Designing a minibinder against the fatty acid-binding protein DegV

The target is DegV, a fatty acid-binding protein from Clostridia. The site combines a loop, neighboring helices and strands that offer both nonpolar side chains and backbone hydrogen bonds. All structures and binding outcomes here come from computation, not from measurement.

Target sequence: MGKVHIFTNSVSDLSPELAAQYGITLVPDTMIFDGRVYLNNIDIDPPRFFSMMKKADKLPTSSHPNIAQYIDSFRTVREGHEILCIAITSKMSGSFGTAGIAAREMSENGVRVTVYDSLQVSHGLAMMAIEAAKQAALGKSCSEICAFLDELRPRVGVYFSMRSLQNAKKGGRVGAIRALAADALGIKPILQFSDGLVRDVGVVRGLPSAREAVFKRFTRSVDPSHECFVFHSGNYDEAEALRARILTHFPGMTVHLAWVGAVIGIYTGEGCLGLAYRLRA

Starting binder, 69 residues: MTPWERFFKSLEEEVTFEEFRDLVIEAMMILKNHPEEVKNPEVYRRELLGLYPELEEWVAEREAEERGR

This is the structural model for those sequences.
């Protein structure tokens, strides 16, 4: 049986370095910013993107990879090997369907491609891709890895708060956020990514209280024997403080400090702060 | 404390969305009946109406109940 190669979208927000460490291939999303086309994390990285956003009058746009881009990426794997492509949630992107079309075409070229709907995005997707890569390194078959991901998926916890909901509102990728309009009152939702969508799970006045509510949910639900991500969209000092706070609470936990990527950052704007982690049983 | 100040004090700690909904109904009644207690009441009215398409109906039902007592 050939080796299983793990692919995922660049909207997993994995850095190229972390993806390379685990042997994960990133299929880049496309961003159009001021009339120029950028391949996410190839032509533009998160620090540069958020710097450009400070000066921008109009929001950039994005698109998922097209069929040709998926095929070109999949063709890097030799005949007799398999690909497991862990795609961004089908509830928020056409990428799963497009990857599926490319996968069917690749079967004529002797490369079996399985596309898995993560029902995740950003660092929740990153967690699933990393764990899948670990299973592949142990020699697990594609079907075994998919079964593992089915068990993992409900155990992925993602909670966050945003400094402003304006970009999410303008961009239309708001999921089931019911308290979106309350932002102008200084009232902040506590946000969760669950079942393929963003939704509010609580409401509080003020961003500092929202940050605290996210931390409380984390400490009450985390399995600290697994690694987690502290993710941010340019508010590095807040993220560092959160990481330090987690390590005080759980000394010895592996806590990655990570960027919200450029494409996801279109919708979060600057000042998103959150956690992606393994829920305890 | 004004009723509007009480609304914001209730949100100093996290509430459920259902609890928030009840607070929004109360806040809308304050904006309708006592707009002088709120700076920029039309802005806040618009933002609260954006939370629940049914909000005006729920407020009207609450008002009708109070008149019928």
């Amino acid at each position: 049986m050939g080796k299983v190669h793990i692919f995922t979208n660049s909207v997993s927000d994995l850095s190229p370095e972390l993806a390379a460490q685990y042997g994960i291939t990133l299929v880049p999303d496309t961003m159009i910013f001021d009339g120029r086309v950028y391949l996410n994390n190839i032509d533009i990285d998160p620090p540069r993107f958020f710097s450009m956003m400070k000066k921008a009058d109009k929001l950039p746009t994005s698109s998922h990879p097209n069929i040709a881009q998926y095929i070109d990426s999949f063709r890097t794997v030799r005949e007799g090997h398999e690909i497991l492509c862990i795609a961004i949630t089908s509830k928020m992107s056409g990428s799963f369907g497009t990857a599926g079309i490319a996968a069917r075409e690749m079967s004529e070229n002797g490369v079996r491609v399985t596309v898995y709907d993560s029902l995740q995005v950003s660092h929740g997707l990153a967690m699933m891709a990393i764990e899948a890569a670990k299973q592949a390194a142990l020699g697990k078959s594609c079907s075994e890895i998919c079964a593992f991901l089915d068990e993992l998926r409900p155990r992925v916890g993602v909670y966050f708060s945003m400094r402003s909901l304006q970009n999410a509102k303008k961009g239309g990728r708001v999921g089931a956020i019911r308290a979106l309009a309350a932002d102008a009152l200084g009232i902040k939702p506590i946000l969760q990514f669950s079942d393929g969508l963003v939704r509010d799970v609580g409401v509080v006045r003020g961003l500092p209280s929202a940050r605290e509510a996210v931390f409380k949910r984390f400490t009450r639900s985390v399995d600290p024997s697994h690694e987690c991500f502290v993710f941010h969209s340019g508010n590095y000092d807040e993220a560092e403080a959160l990481r330090a706070r987690i390590l005080t609470h759980f000394p010895g936990m592996t806590v990655h400090l990570a960027w919200v990527g450029a494409v996801i950052g279109i919708y979060t704007g600057e000042g998103c702060l959150g956690l992606a982690y393994r829920l305890r049983a | 404390m004004t009723p509007w100040e009480r609304f914001f004090k209730s949100l100093e700690e996290e509430v459920t969305f259902e609890e928030f909904r009840d607070l929004v109904i109360e806040a809308m009644m304050i904006l309708k009946n006592h707009p002088e207690e709120v700076k920029n009441p039309e802005v806040y009215r618009r933002e609260l109406l954006g939370l629940y398409p049914e909000l005006e109906e729920w407020v009207a039902e609450r008002e009708a109940e109070e008149r019928g007592r």

At the start, binder Leu11 and Val15 form backbone hydrogen bonds with target Arg205 and Val203, respectively. Binder Phe20 rests on target Ile187 and Val203, and the binder's third helix covers target Ala184 and Leu185. Each candidate is built from and compared with the reference, the best design so far.

1. For F20L/V43E/G50E, the model expects binding to fall. The candidate cannot be placed reliably on the target. Binder Val43 and Gly50 have no stable contacts to lose, so shrinking Phe20 is a plausible cause, although the added negative charges could also matter. The starting design remains the reference.

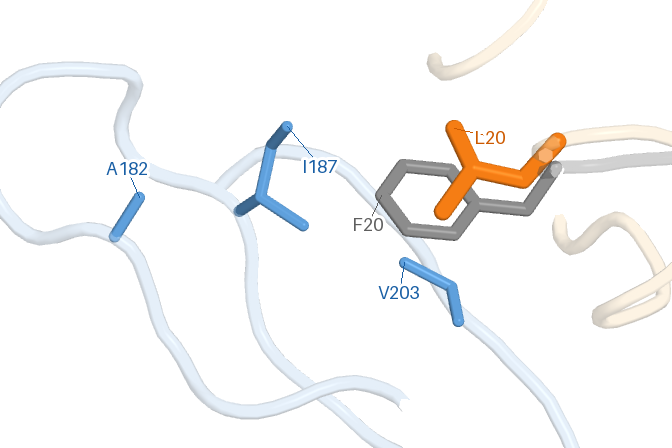
F20L near target Ala182, Ile187 and Val203, with the old side chain gray, the new one orange and target residues blue. The close-ups each come from a single predicted structure, whose polar contacts are dashed; the text goes by what most predictions agree on, which may be fewer bonds.

2. Introducing E14P into the binder increases its predicted affinity. In the binder's loop, Glu14 touches target Ile190 and Gly202 and forms a salt bridge with Arg217. Proline gives up that bridge and lies against target Ile190 and Val204, while contacts along the binder's third helix rearrange. Nonpolar contact and a stiffer loop may outweigh the lost charge pair in this setting. This candidate becomes the reference.

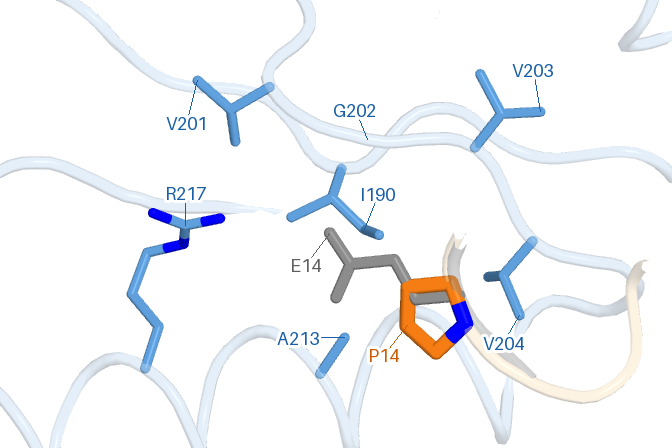
E14P with target Ile190, Gly202, Val204 and Arg217.

3. The F17Y/L51V variant is expected to lose affinity. Binder Tyr17 keeps phenylalanine's contact with target Arg178 and adds Ala179. Binder Leu51 reaches target Ala181, Ala182 and Leu185, whereas Val51 meets only Leu180. Valine's shorter reach and poorer fit to a helix may be the cost, but the tyrosine hydroxyl cannot be excluded. Neither replacement is kept.

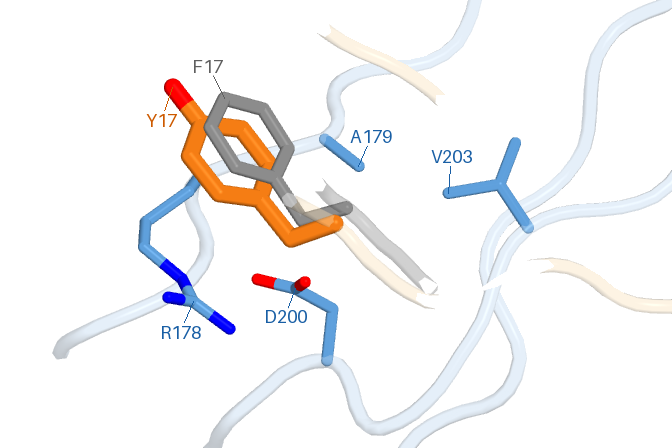
F17Y with target Arg178, Ala179, Asp200 and Val203.

4. Modelled binding by the R45Y/G50A variant trails that of the reference. Binder position 45 has no lasting target contact with either side chain, and Ala50 lacks glycine's glancing contact with target Ala181. Elsewhere, binder Phe7 and Phe8 leave target Ile187 while binder Glu47 gains hydrogen bonds. These mixed changes do not clearly explain the result, and the reference stands.

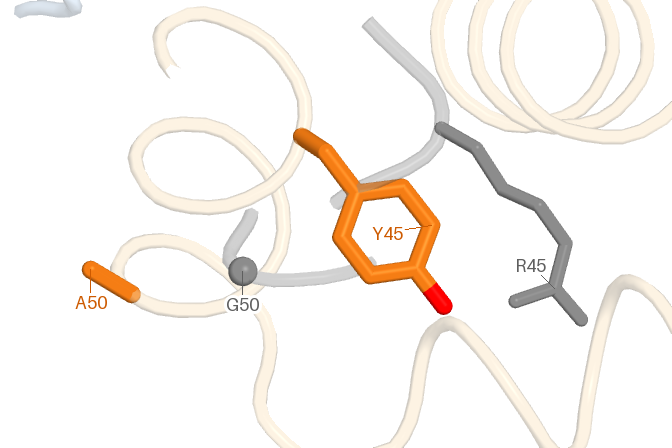
G50A and R45Y, with no target residue close enough to be drawn.

5. F8D/Y52D renders the binder far less potent at binding in the prediction. Binder Phe8 lies against target Ile187 and Arg205, and binder Tyr52 grazes target Arg178 and Ala179. With aspartates at both positions, no dependable complex emerges. Short, charged side chains probably substitute poorly for aromatic surfaces, though the two effects cannot be separated. Both are discarded.

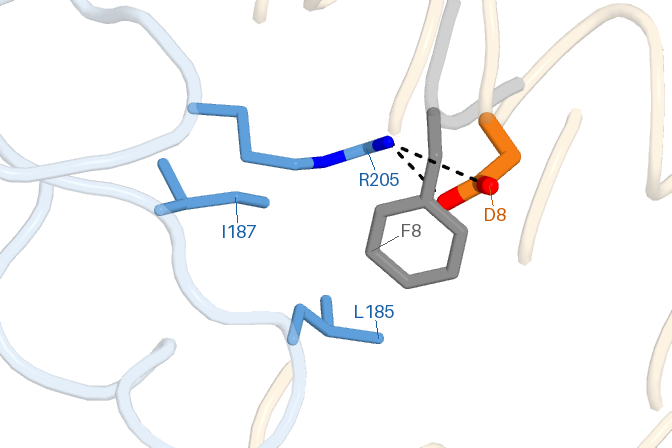
F8D with target Leu185, Ile187 and Arg205.

6. For F17D, the model expects binding to fall sharply. Binder Phe17, on the second helix, leans on target Arg178, but the aspartate variant finds no convincing placement. A nearby arginine thus does not guarantee a useful salt bridge. Aspartate removes nonpolar surface and may also be repelled by target Asp200. The reference is unchanged.

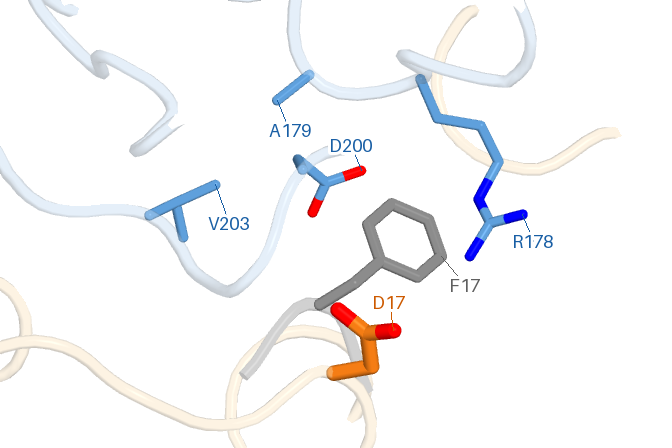
F17D with target Arg178, Ala179, Asp200 and Val203.

7. Introducing F8Y/L11F/L51R greatly decreases computed affinity. In the reference, binder Phe8 and Leu11 share target Ile187 and Arg205, and binder Leu51 sits among nonpolar target residues. The candidate's bound position is uncertain. A ring at binder position 11 might disturb the backbone pairing, while the other replacements bring polar groups into hydrophobic contacts. None is carried forward.

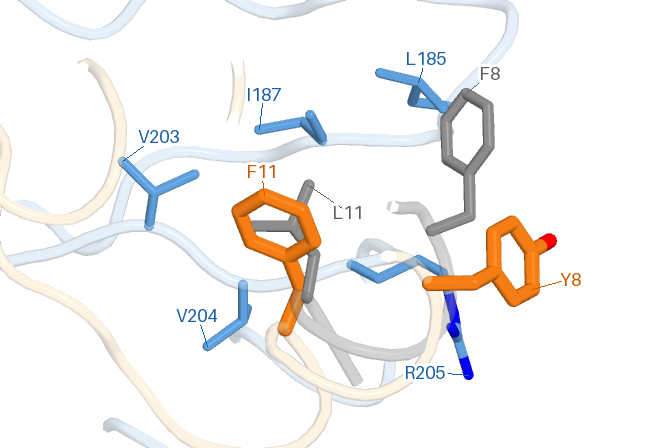
L11F and F8Y with target Leu185, Ile187 and Arg205.

8. The F7A/F17R/E18I variant is predicted to lose much of its affinity. Binder Arg17 trades contact with target Arg178 for a salt bridge to Asp200, a hydrogen bond to the Ala176 backbone and contact with Leu180. However, binder Ala7 no longer reaches target Ile187, and binder Ile18 cannot keep glutamate's salt bridge with target Arg178. The new polar interactions apparently fail to repay the losses, and the reference stays.

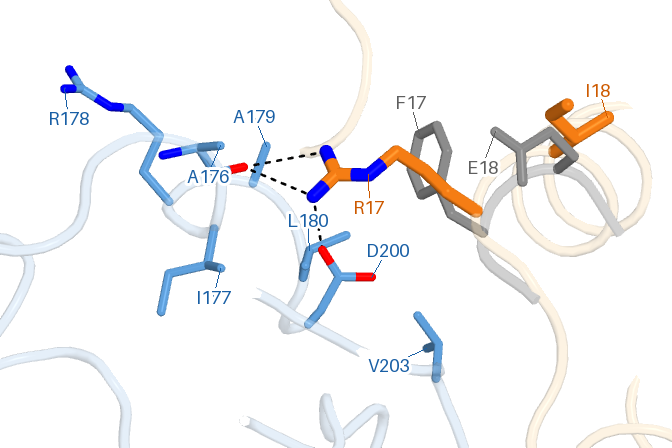
F17R and E18I with target Ala176, Arg178, Leu180 and Asp200.

9. Predicted binding by the F8L/F17L variant surpasses that of the reference. Binder Leu8 keeps target Arg205 but releases Ile187. Binder residue 17 shifts from target Arg178 to the strand residues Asp200 and Gly202. Binder Phe20 now meets target Leu180, and binder Tyr44 meets target Ala184 and Leu185, although binder Glu18 loses its salt bridge. The smaller, still nonpolar side chains may let the binder seat better. Both enter the reference, with neither earning sole credit.

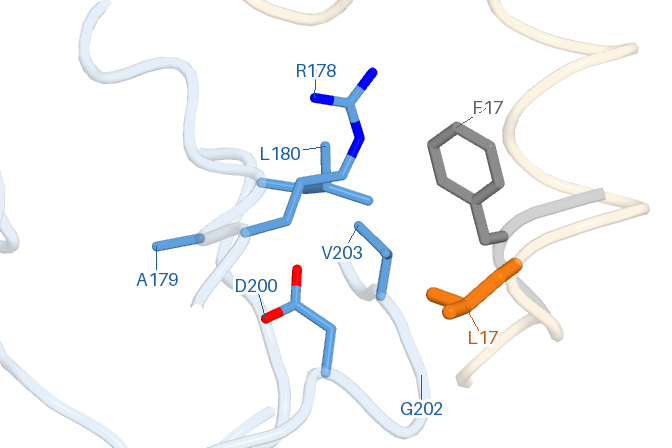
F17L with target Arg178, Leu180, Asp200 and Gly202.

10. L8P/F20W makes the binder a much weaker partner in the model. Binder Leu8 touches target Arg205, and binder Phe20 fits among target Leu180, Ile187 and Val203. After the replacements, no trustworthy arrangement is found. Proline may disrupt the first helix, and tryptophan may be too large for the available space. Both are dropped.

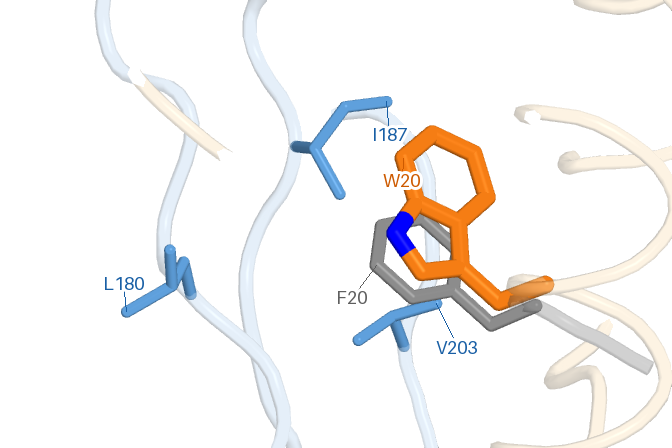
F20W with target Leu180, Ile187 and Val203.

11. For P14E/V43I/E54N, the model expects binding to rise. Binder Glu14 exchanges target Val204 for Gly202 and restores the salt bridge with Arg217, while binder Glu12 gains a backbone hydrogen bond to target Ser209. Binder Ile43, like valine, only brushes target Ala184, and binder Asn54 gives up a salt bridge with target Arg178. Since proline is favored in candidate 2, either the preference at position 14 depends on the surrounding sequence or the other replacements supply the gain. All three join the reference.

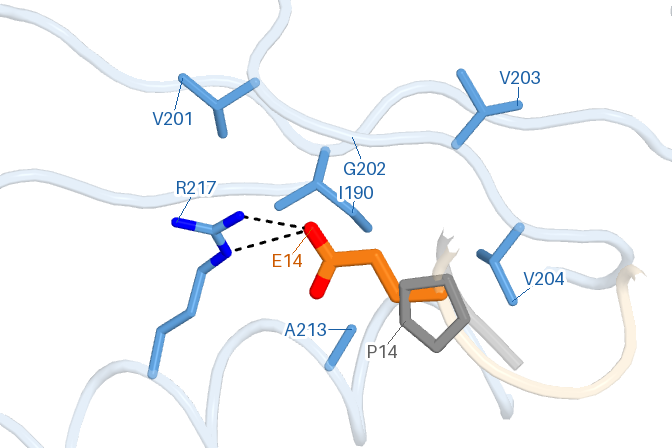
P14E with target Ile190, Gly202, Ala213 and Arg217.

12. Introducing L11D steeply decreases predicted affinity. Binder Leu11 contacts target Ile187 and Arg205 and pairs with the latter's backbone, whereas the variant has no well-defined binding mode. Aspartate could in principle make the same backbone bond, so the loss suggests that a nonpolar side chain is needed to support it. Leucine stays.

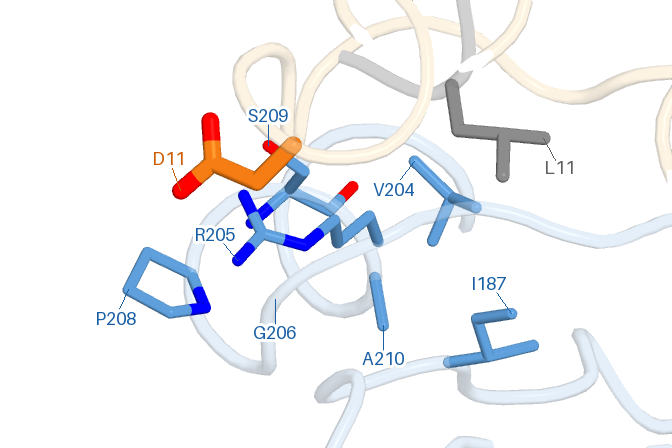
L11D laid onto the earlier design's pose, with target Ile187, Val204, Arg205 and Ser209.

13. The L8F/E14P/G50K variant is expected to lose affinity by a wide margin. Binder Phe8 adds contact with target Leu185, while binder Lys50, like glycine, has no consistent partner. Binder Pro14 again forfeits the bridge to target Arg217, and the hydrogen bond from binder Glu12 to target Ser209 disappears. Those losses may contribute, but proline's benefit in candidate 2 cautions against blaming it alone. The reference is retained.

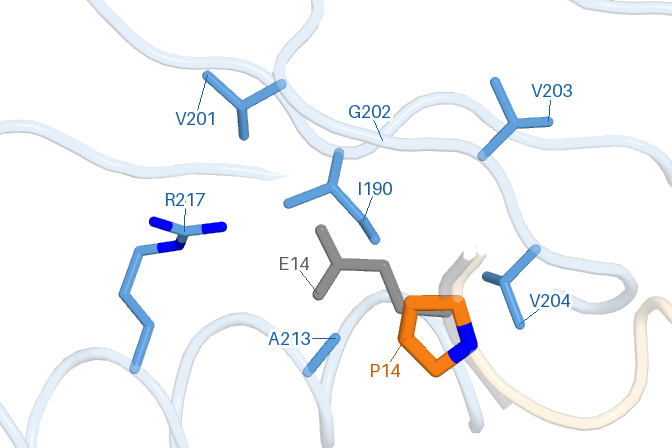
E14P with target Ile190, Val204, Ala213 and Arg217.

14. Computed binding by the L51K variant falls far behind that of the reference. Binder Lys51 keeps leucine's contact with target Leu180, adds Ala181 and Ala182, and donates a hydrogen bond to the Ala181 backbone. Yet its charge approaches target Lys169, and binder Phe20 loses target Leu180. Repulsion and the cost of shielding a charge from water probably outweigh the added contacts. Lysine is not kept.

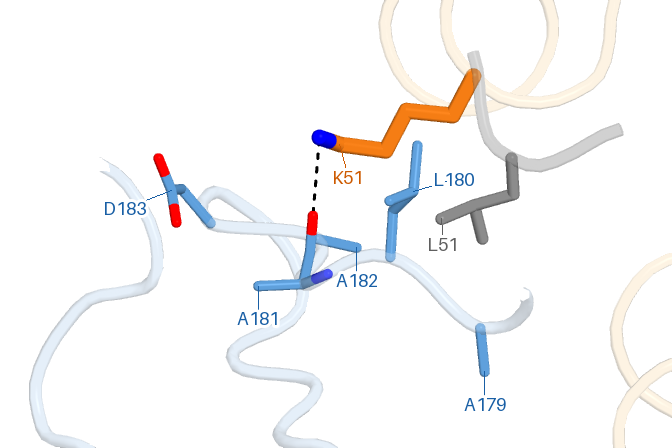
L51K with target Leu180, Ala181 and Ala182.

The best design overall is candidate 11, which is predicted to bind far better than the start and has a confidently modelled interface. Its net replacements are F8L/F17L/V43I/E54N.

Final sequence: MTPWERFLKSLEEEVTLEEFRDLVIEAMMILKNHPEEVKNPEIYRRELLGLYPNLEEWVAEREAEERGR

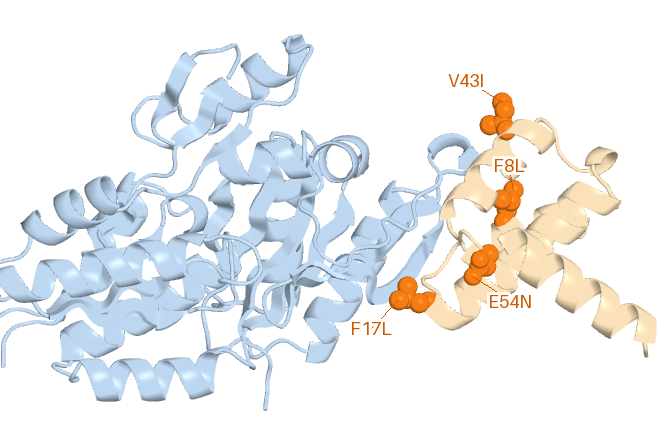
The whole final complex, with the target pale blue, the binder pale orange and side chains that differ from the start as orange spheres.

The predictions favor a binder that pairs its backbone with target Val203 and Arg205 through Val15 and Leu11, then surrounds that pairing with nonpolar side chains of suitable size. On the binder, this means leucine at 11, leucines at 8 and 17 taken together, and phenylalanine at 20, although smaller and larger residues there appear only in combinations. Binder Tyr44, Glu47 and Leu48 cover the region around target Ala184 and Leu185, with the glutamate accepting backbone hydrogen bonds, and binder Leu51 covers target Leu180. Binder position 14 can take proline or, as in the best design, a glutamate facing target Arg217.

The clearest things to avoid are aspartate at binder position 11 or 17 and lysine at 51, each of which alone causes a large predicted loss. Proline within the first helix is also suspect. At this site, the predictions favor preserving hydrophobic fit over adding polar contacts at its expense.